Target sequence: MTSLVVYGRPTTKKNSSRVVMAGKYPKVLPSKAYAQYEQDCLKQLQFFKQRARVSGPVVIRCRYYMPDFRSWPDLVGLLQATSDILTTACIIDDDMWITSYDGSEIVGVDKNNPRVEIDIMEAQPPHVIHEIWNRRKTNGNNK

Starting binder sequence: METAEEIDKEFEEYEKFVEELMKKGLKPEAYILKSYLTNARQMSPAARLEFLEILRELVEEALKRQ

Predicted structure:
């Protein structure tokens, strides 16, 4: 089991997209809040890639602490954001290999220490996803 | 070679430094260091020494930006 803590206000992509007018044409802008959150997470994770990496099918438990009750995110959105960030940081191979988010939750409020606590475990064999992983590993297609 | 007690004391000193950064409103810098300290403490004693060496460099860089 590998455990990591990433500090910052947990942020989803959903809360961050907006449509604005650029002249007479609508334009979808990415949220500055999510872009900053992602960057901050990647900077924190960069030093642990080699020691925290878990290859193959995984179970990921995410425990989120918000700094306040404002802009309360949905759990599914947070799980997607964290999964994408872990993939980008090369901590896991891809979201596709996440078999379960067992015990993941938004725990509550911690004003001074907003964060996600992340536990990454190898998925227990035999699991159907291991067969897919092994077939792709033999063919060199694991991502 | 540093003892486990000396390593733990140095980690405590850096945790106080992070609190100072937070009081100054330097949250992005503080979060990087805080994450590093928290995650390094979860490692074995041997791995914590390696992380301590990197941490010293990160703190020196943070001090230059003040």

The target is a RusA family crossover junction endodeoxyribonuclease. The site spans a strand (S3 to Y7), loop residues G8 and N112 to P114, and a helical surface that includes D40, K43, Q44, F47, F48 and R51. The 66-residue minibinder meets it mainly through its second and third helices. All structures and outcomes here are computed from predicted interfaces, not measured.

## Trial 1

Q: What does F51V do in the binder's third helix?

A: It is predicted to bind more tightly and becomes the working design. Phenylalanine lies against target F48 and R51, whereas valine keeps only F48. Binder M43 now reaches target R51, while binder Q42 loses its packing with target S3. The smaller side chain may let its neighbours settle better.

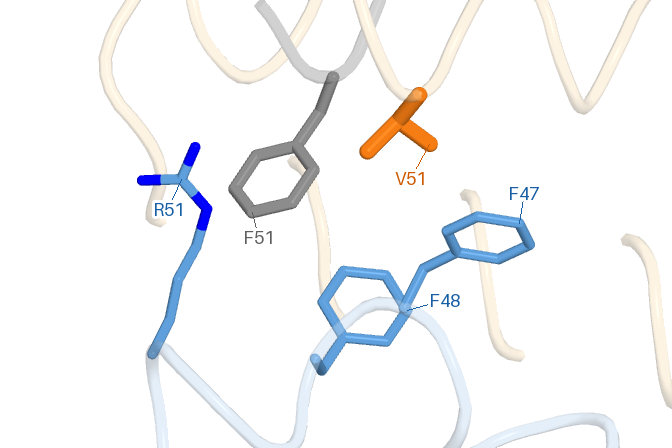
F51V beside target F47, F48 and R51, with the old side chain gray, the new one orange and target residues blue. These views use one predicted model apiece and draw its polar contacts as dashes; the text goes by what most predictions agree on, which may be fewer bonds.

## Trial 2

Q: How does Y36S fare in the second helix?

A: Predicted affinity is lower. Tyrosine hydrogen-bonds to the backbone of target K43 and rests against Q44, F47 and F48. Serine retains only F48, probably because it is too short to span this surface.

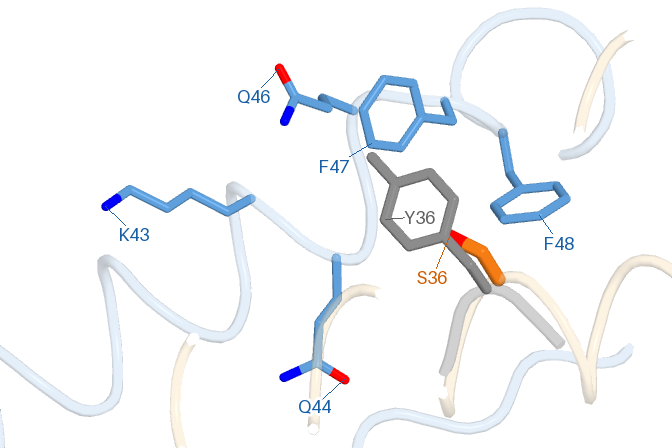
Y36S with target K43, Q44, F47 and F48.

## Trial 3

Q: What follows from M22W/Y36W/A47R?

A: A large predicted loss. The complex cannot be modelled reliably, so the new contacts are unknown. Binder M22 and A47 only graze target N112 and R51, respectively, while binder Y36 is deeply involved. Tryptophan may fit poorly there, or arginine may repel target R51, but the causes cannot be separated.

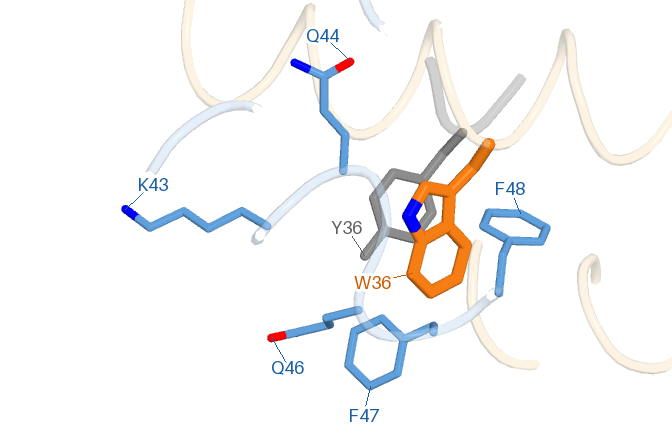
Y36W with target K43, Q44, F47 and F48.

## Trial 4

Q: And I32T/Y36F/Q42A?

A: The modelled interface deteriorates. Binder T32 still meets target K43, and A42 gives up only a faint touch on target S3. Binder F36 keeps target F47 but loses Q44, F48 and the hydrogen bond to K43. The missing hydroxyl is a plausible cause, though it is not tested alone.

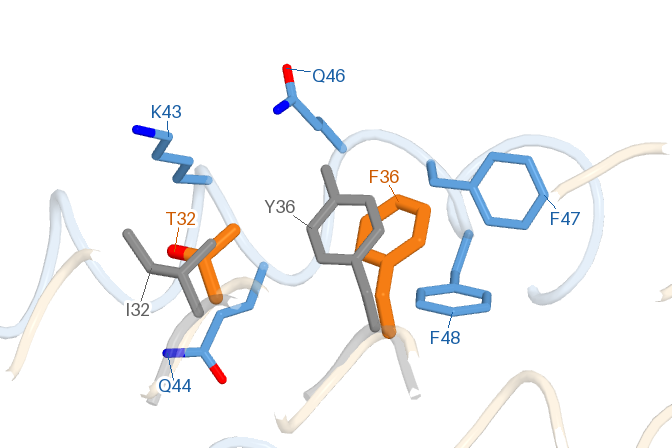
Y36F and I32T with target K43, Q44, F47 and F48.

## Trial 5

Q: Where does K34R/Y36I/E50Y lead?

A: It is far inferior by the score, with no dependable placement of the binder. Besides Y36, it replaces binder K34, which lies along target Y7 and hydrogen-bonds to N113, and binder E50, which forms a salt bridge with target R51. Disturbing any of these could matter.

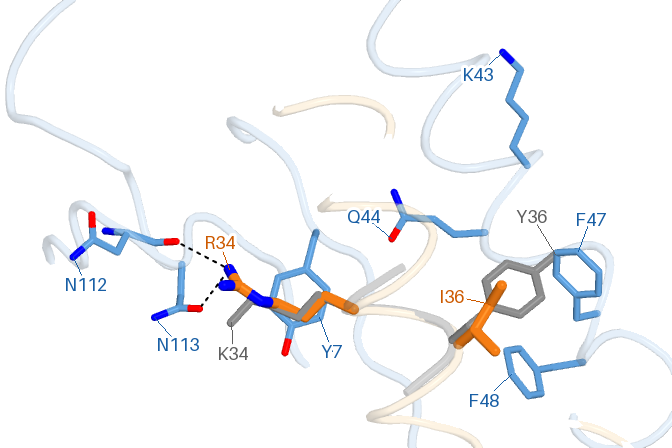
Y36I and K34R with target Y7, K43, F47, F48 and N113.

## Trial 6

Q: What happens with S35M alone?

A: The binder is predicted to bind much more weakly, and its position becomes uncertain. Serine sits against target Y7 and Q44, hydrogen-bonding to Q44 and the backbone of V5. Methionine has no hydroxyl to do this and is probably too long for the space.

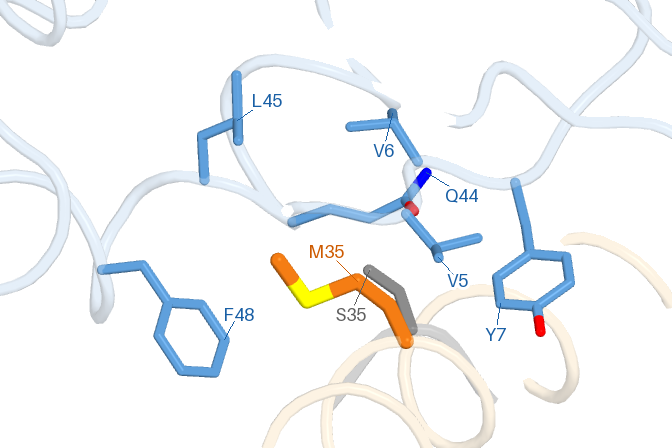
S35M with target V5, Y7 and Q44.

## Trial 7

Q: What comes of M43L/A47G?

A: A predicted gain, and both mutations enter the working design. In the binder's loop, methionine's packing against target F48 and R51 gives way to leucine's light touches on F47, F48 and R51. Binder position 47 skims target R51 before and after. These contacts do not explain the gain.

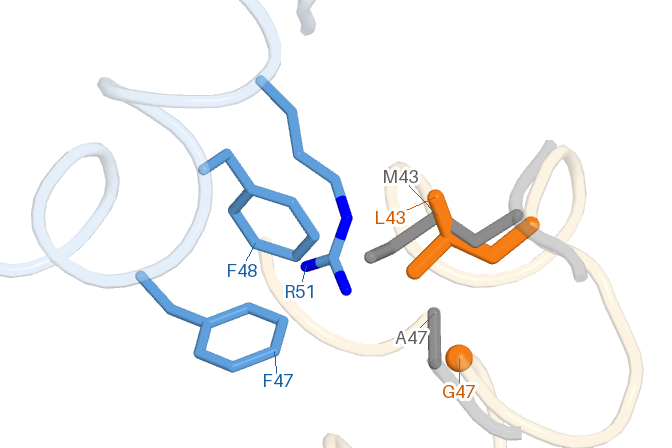
M43L and A47G with target F47, F48 and R51.

## Trial 8

Q: What about L43V in that same loop?

A: This variant is predicted to bind more weakly. Valine presses on target F48 but loses leucine's light contacts with F47 and R51, and binder T38 stops packing against target Y7. A shorter side chain may shift how the binder sits.

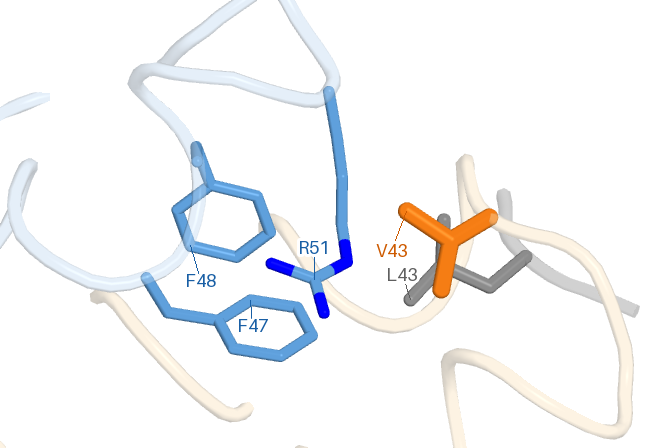
L43V with target F47, F48 and R51.

## Trial 9

Q: How does the interface respond to T38F?

A: Predicted affinity falls steeply, and no trustworthy complex emerges. Threonine nestles against target V5 and Y7 and hydrogen-bonds to Y7. Phenylalanine cannot make that bond, and its ring may crowd the strand.

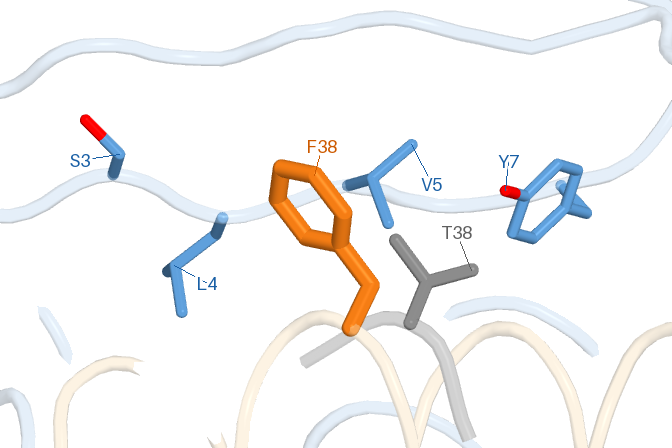
T38F with target V5 and Y7.

## Trial 10

Q: What is the effect of I32D/A40F/E50I?

A: The modelled interface deteriorates sharply, leaving the binding arrangement unresolved. In the working design, binder I32 leans on target K43 and Q44, A40 brushes target F48, and E50 contacts target F47 and pairs with R51. An acid near target D40, added bulk and the removed salt bridge are all possible causes.

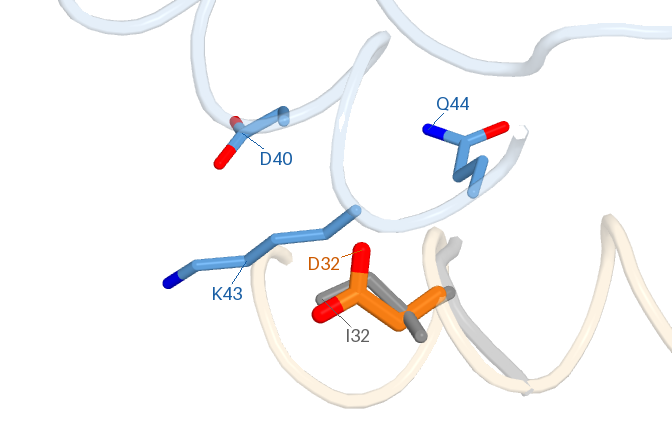
I32D, laid onto the earlier design's pose, with target D40, K43 and Q44.

## Trial 11

Q: What does K34M/T38A/E50Y bring?

A: A large predicted loss. Binder M34 stays against target Y7 but has no hydrogen bond to N113. Binder A38 loses target V5 and the bond to Y7, which it now only grazes. Binder Y50 skims target F47 and forms no salt bridge. New packing between binder L43 and target R51 apparently cannot compensate for these polar losses.

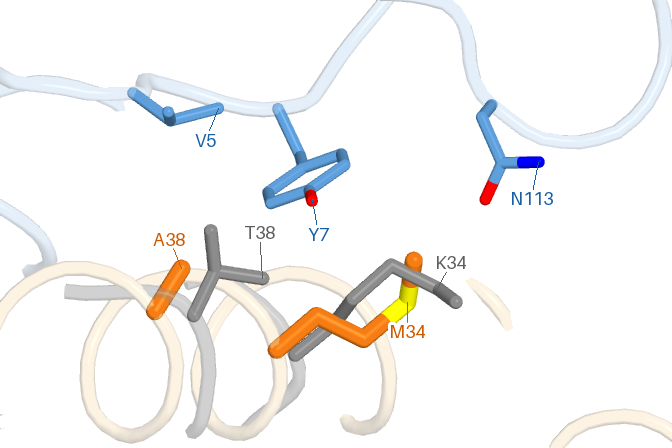
K34M and T38A with target V5, Y7 and N113.

## Trial 12

Q: How does P28S fare, early in the second helix?

A: It is superior by the score and joins the working design. Proline hardly reaches target D40, whereas serine hydrogen-bonds to it. A small donor suits an acidic partner, so the new bond is a likely source of the gain.

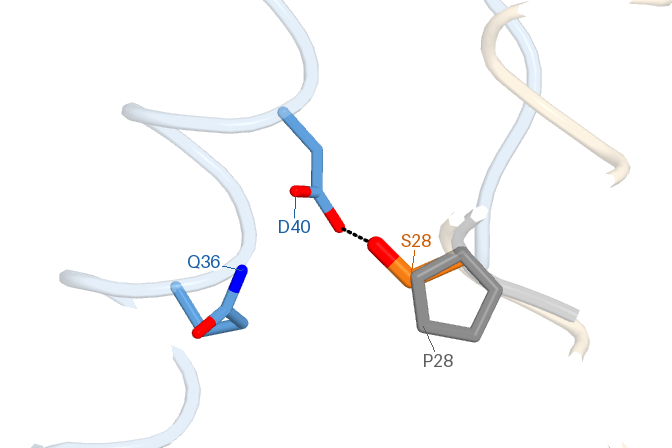
P28S with target Q36 and D40.

## Trial 13

Q: And Y31L?

A: Predicted affinity is lower. Tyrosine covers target Y7, G8 and P114, but leucine reaches only Y7, and binder I32 also loses target Q44. A flat ring seems better suited to bridging the strand and nearby loops.

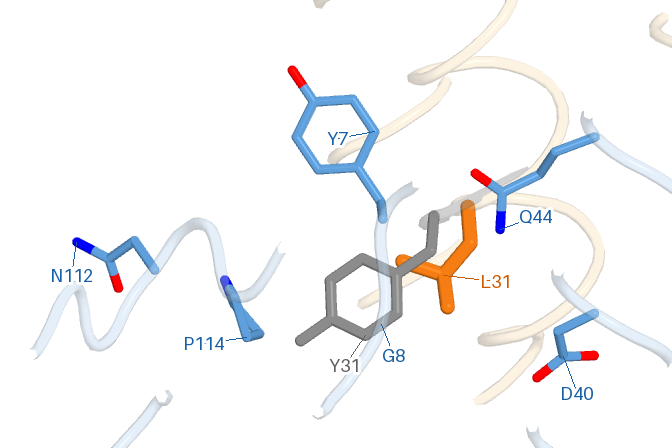
Y31L with target Y7, G8, Q44 and P114.

## Trial 14

Q: What follows from K34A/I54M?

A: The binder is predicted to bind far more weakly. Binder A34 still touches target Y7 but cannot hydrogen-bond to N113. Binder M54 meets target F47, as isoleucine does. The lost bond is the visible difference, although the methionine may contribute.

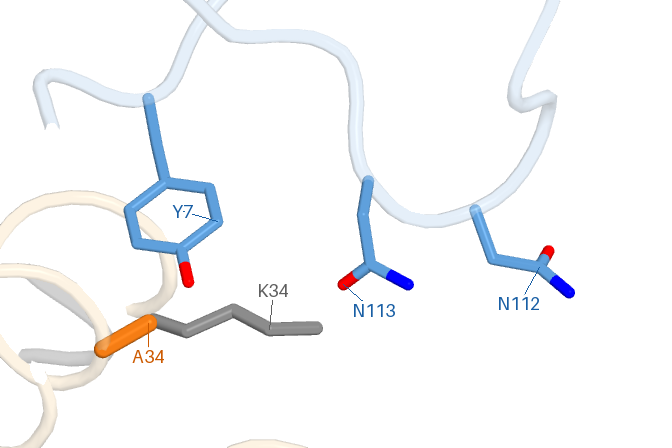
K34A with target Y7, N112 and N113.

## Trial 15

Q: Where does I32T/Y36F/E50R lead?

A: To a large predicted loss. Binder T32 only brushes target K43 and Q44. This time binder F36 keeps target Q44, F47 and F48, but again lacks the bond to K43. Binder R50 makes no lasting contact, and binder V51 loses target F47. Replacing the salt bridge with a like charge near target R51 probably adds to the cost.

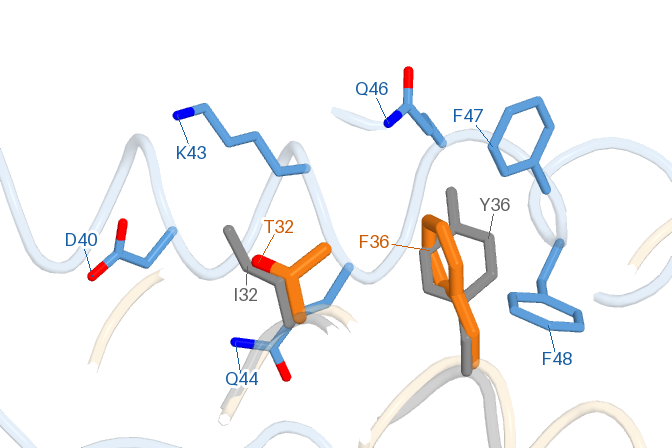
Y36F and I32T with target K43, Q44, F47 and F48.

## Trial 16

Q: What does S35V do?

A: The modelled interface deteriorates greatly. Valine contacts target Y7, Q44 and F48 but forfeits serine's hydrogen bonds to V5 and Q44. Binder I32 and Y36 both lose target Q44, and binder T38 loses target V5. Together with S35M, this suggests a tight polar slot where nonpolar bulk pushes the helix away.

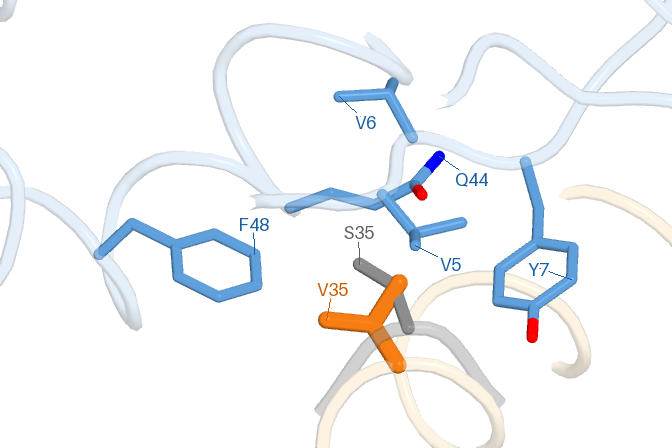
S35V with target V5, Y7, Q44 and F48.

## Trial 17

Q: How about Y31F/A40G/L55I?

A: Predicted affinity is higher, and all three are carried forward. Binder F31 covers target Y7, G8 and P114 just as tyrosine does, so the hydroxyl appears dispensable. Binder position 40 still skims target F48, and position 55 remains without steady contact. The contacts leave the gain unexplained.

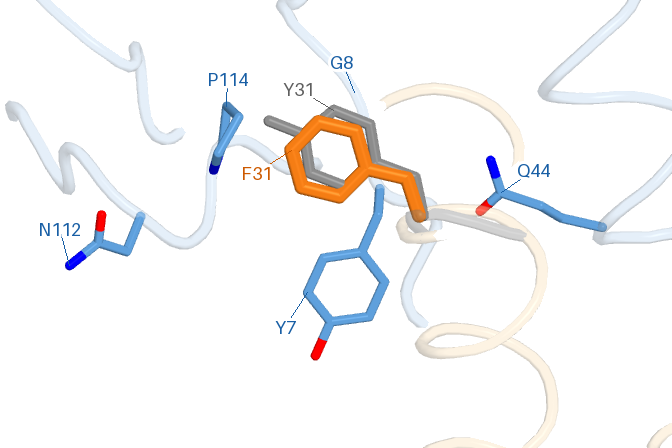
Y31F with target Y7, G8 and P114.

## Trial 18

Q: What comes of K27V/Q42R/I54P?

A: The modelled interface improves, and this becomes the working design. Binder position 27 has no steady target contact either way. Binder R42 lightly touches target S3, L4 and V5, where glutamine has no lasting contact. Binder P54 keeps isoleucine's contact with target F47, while binder E50 loses its own. Proline usually strains a helix, and no single mutation can be credited.

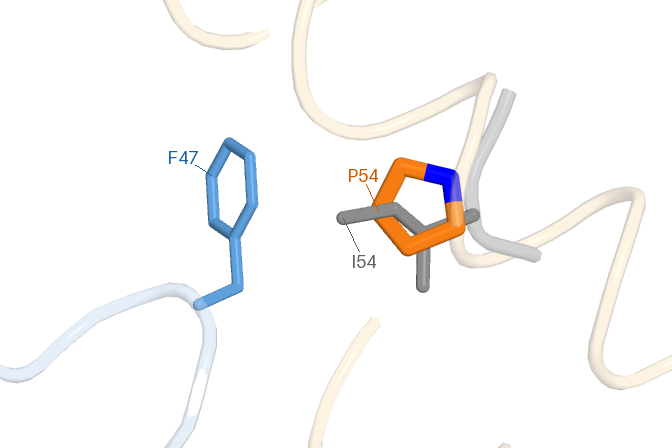
I54P with target F47.

## What the target favors

The best design overall comes from trial 18 and is far superior to the start by the score, with a confidently predicted interface. It carries K27V/P28S/Y31F/A40G/Q42R/M43L/A47G/F51V/I54P/L55I.

Final binder sequence: METAEEIDKEFEEYEKFVEELMKKGLVSEAFILKSYLTNGRRLSPAGRLEVLEPIRELVEEALKRQ

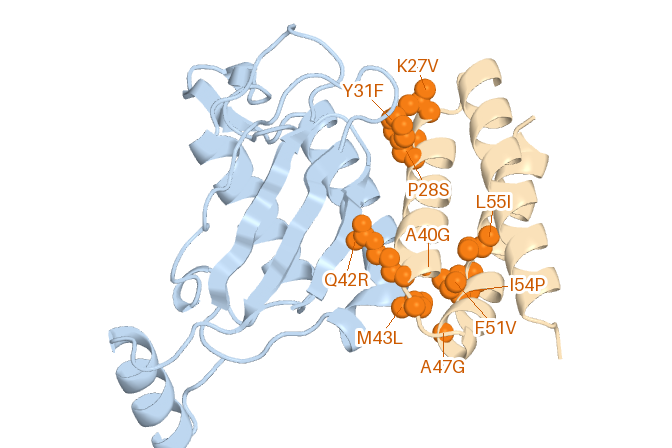
The final complex, with the target pale blue, the binder pale orange and side chains that differ from the start as orange spheres.

The predictions favor a second helix that combines packing with well-placed hydrogen bonds. Binder S35 and T38 supply small hydroxyl side chains, the first for target V5 and Q44 and the second for target Y7. Binder N39, never varied, also bonds to the backbone of target V5. Binder S28 adds a donor for target D40. Position 31 favors an aromatic ring over target Y7, G8 and P114, and position 36 favors tyrosine, which covers target F47 and F48 while bonding to the helix backbone.

Around the target's two phenylalanines, the predictions favor moderate nonpolar side chains, with leucine at binder position 43 and valine at 51. They also support keeping binder I32 against target K43 and Q44, K34 for target N113 and E50 for target R51, although these three are only ever changed alongside other mutations.

The changes to avoid, by these predictions, are larger nonpolar residues at binder positions 35 and 38, loss of the ring at 31 or 36, shortening 43 to valine and, less certainly, removing the charges at 34 and 50.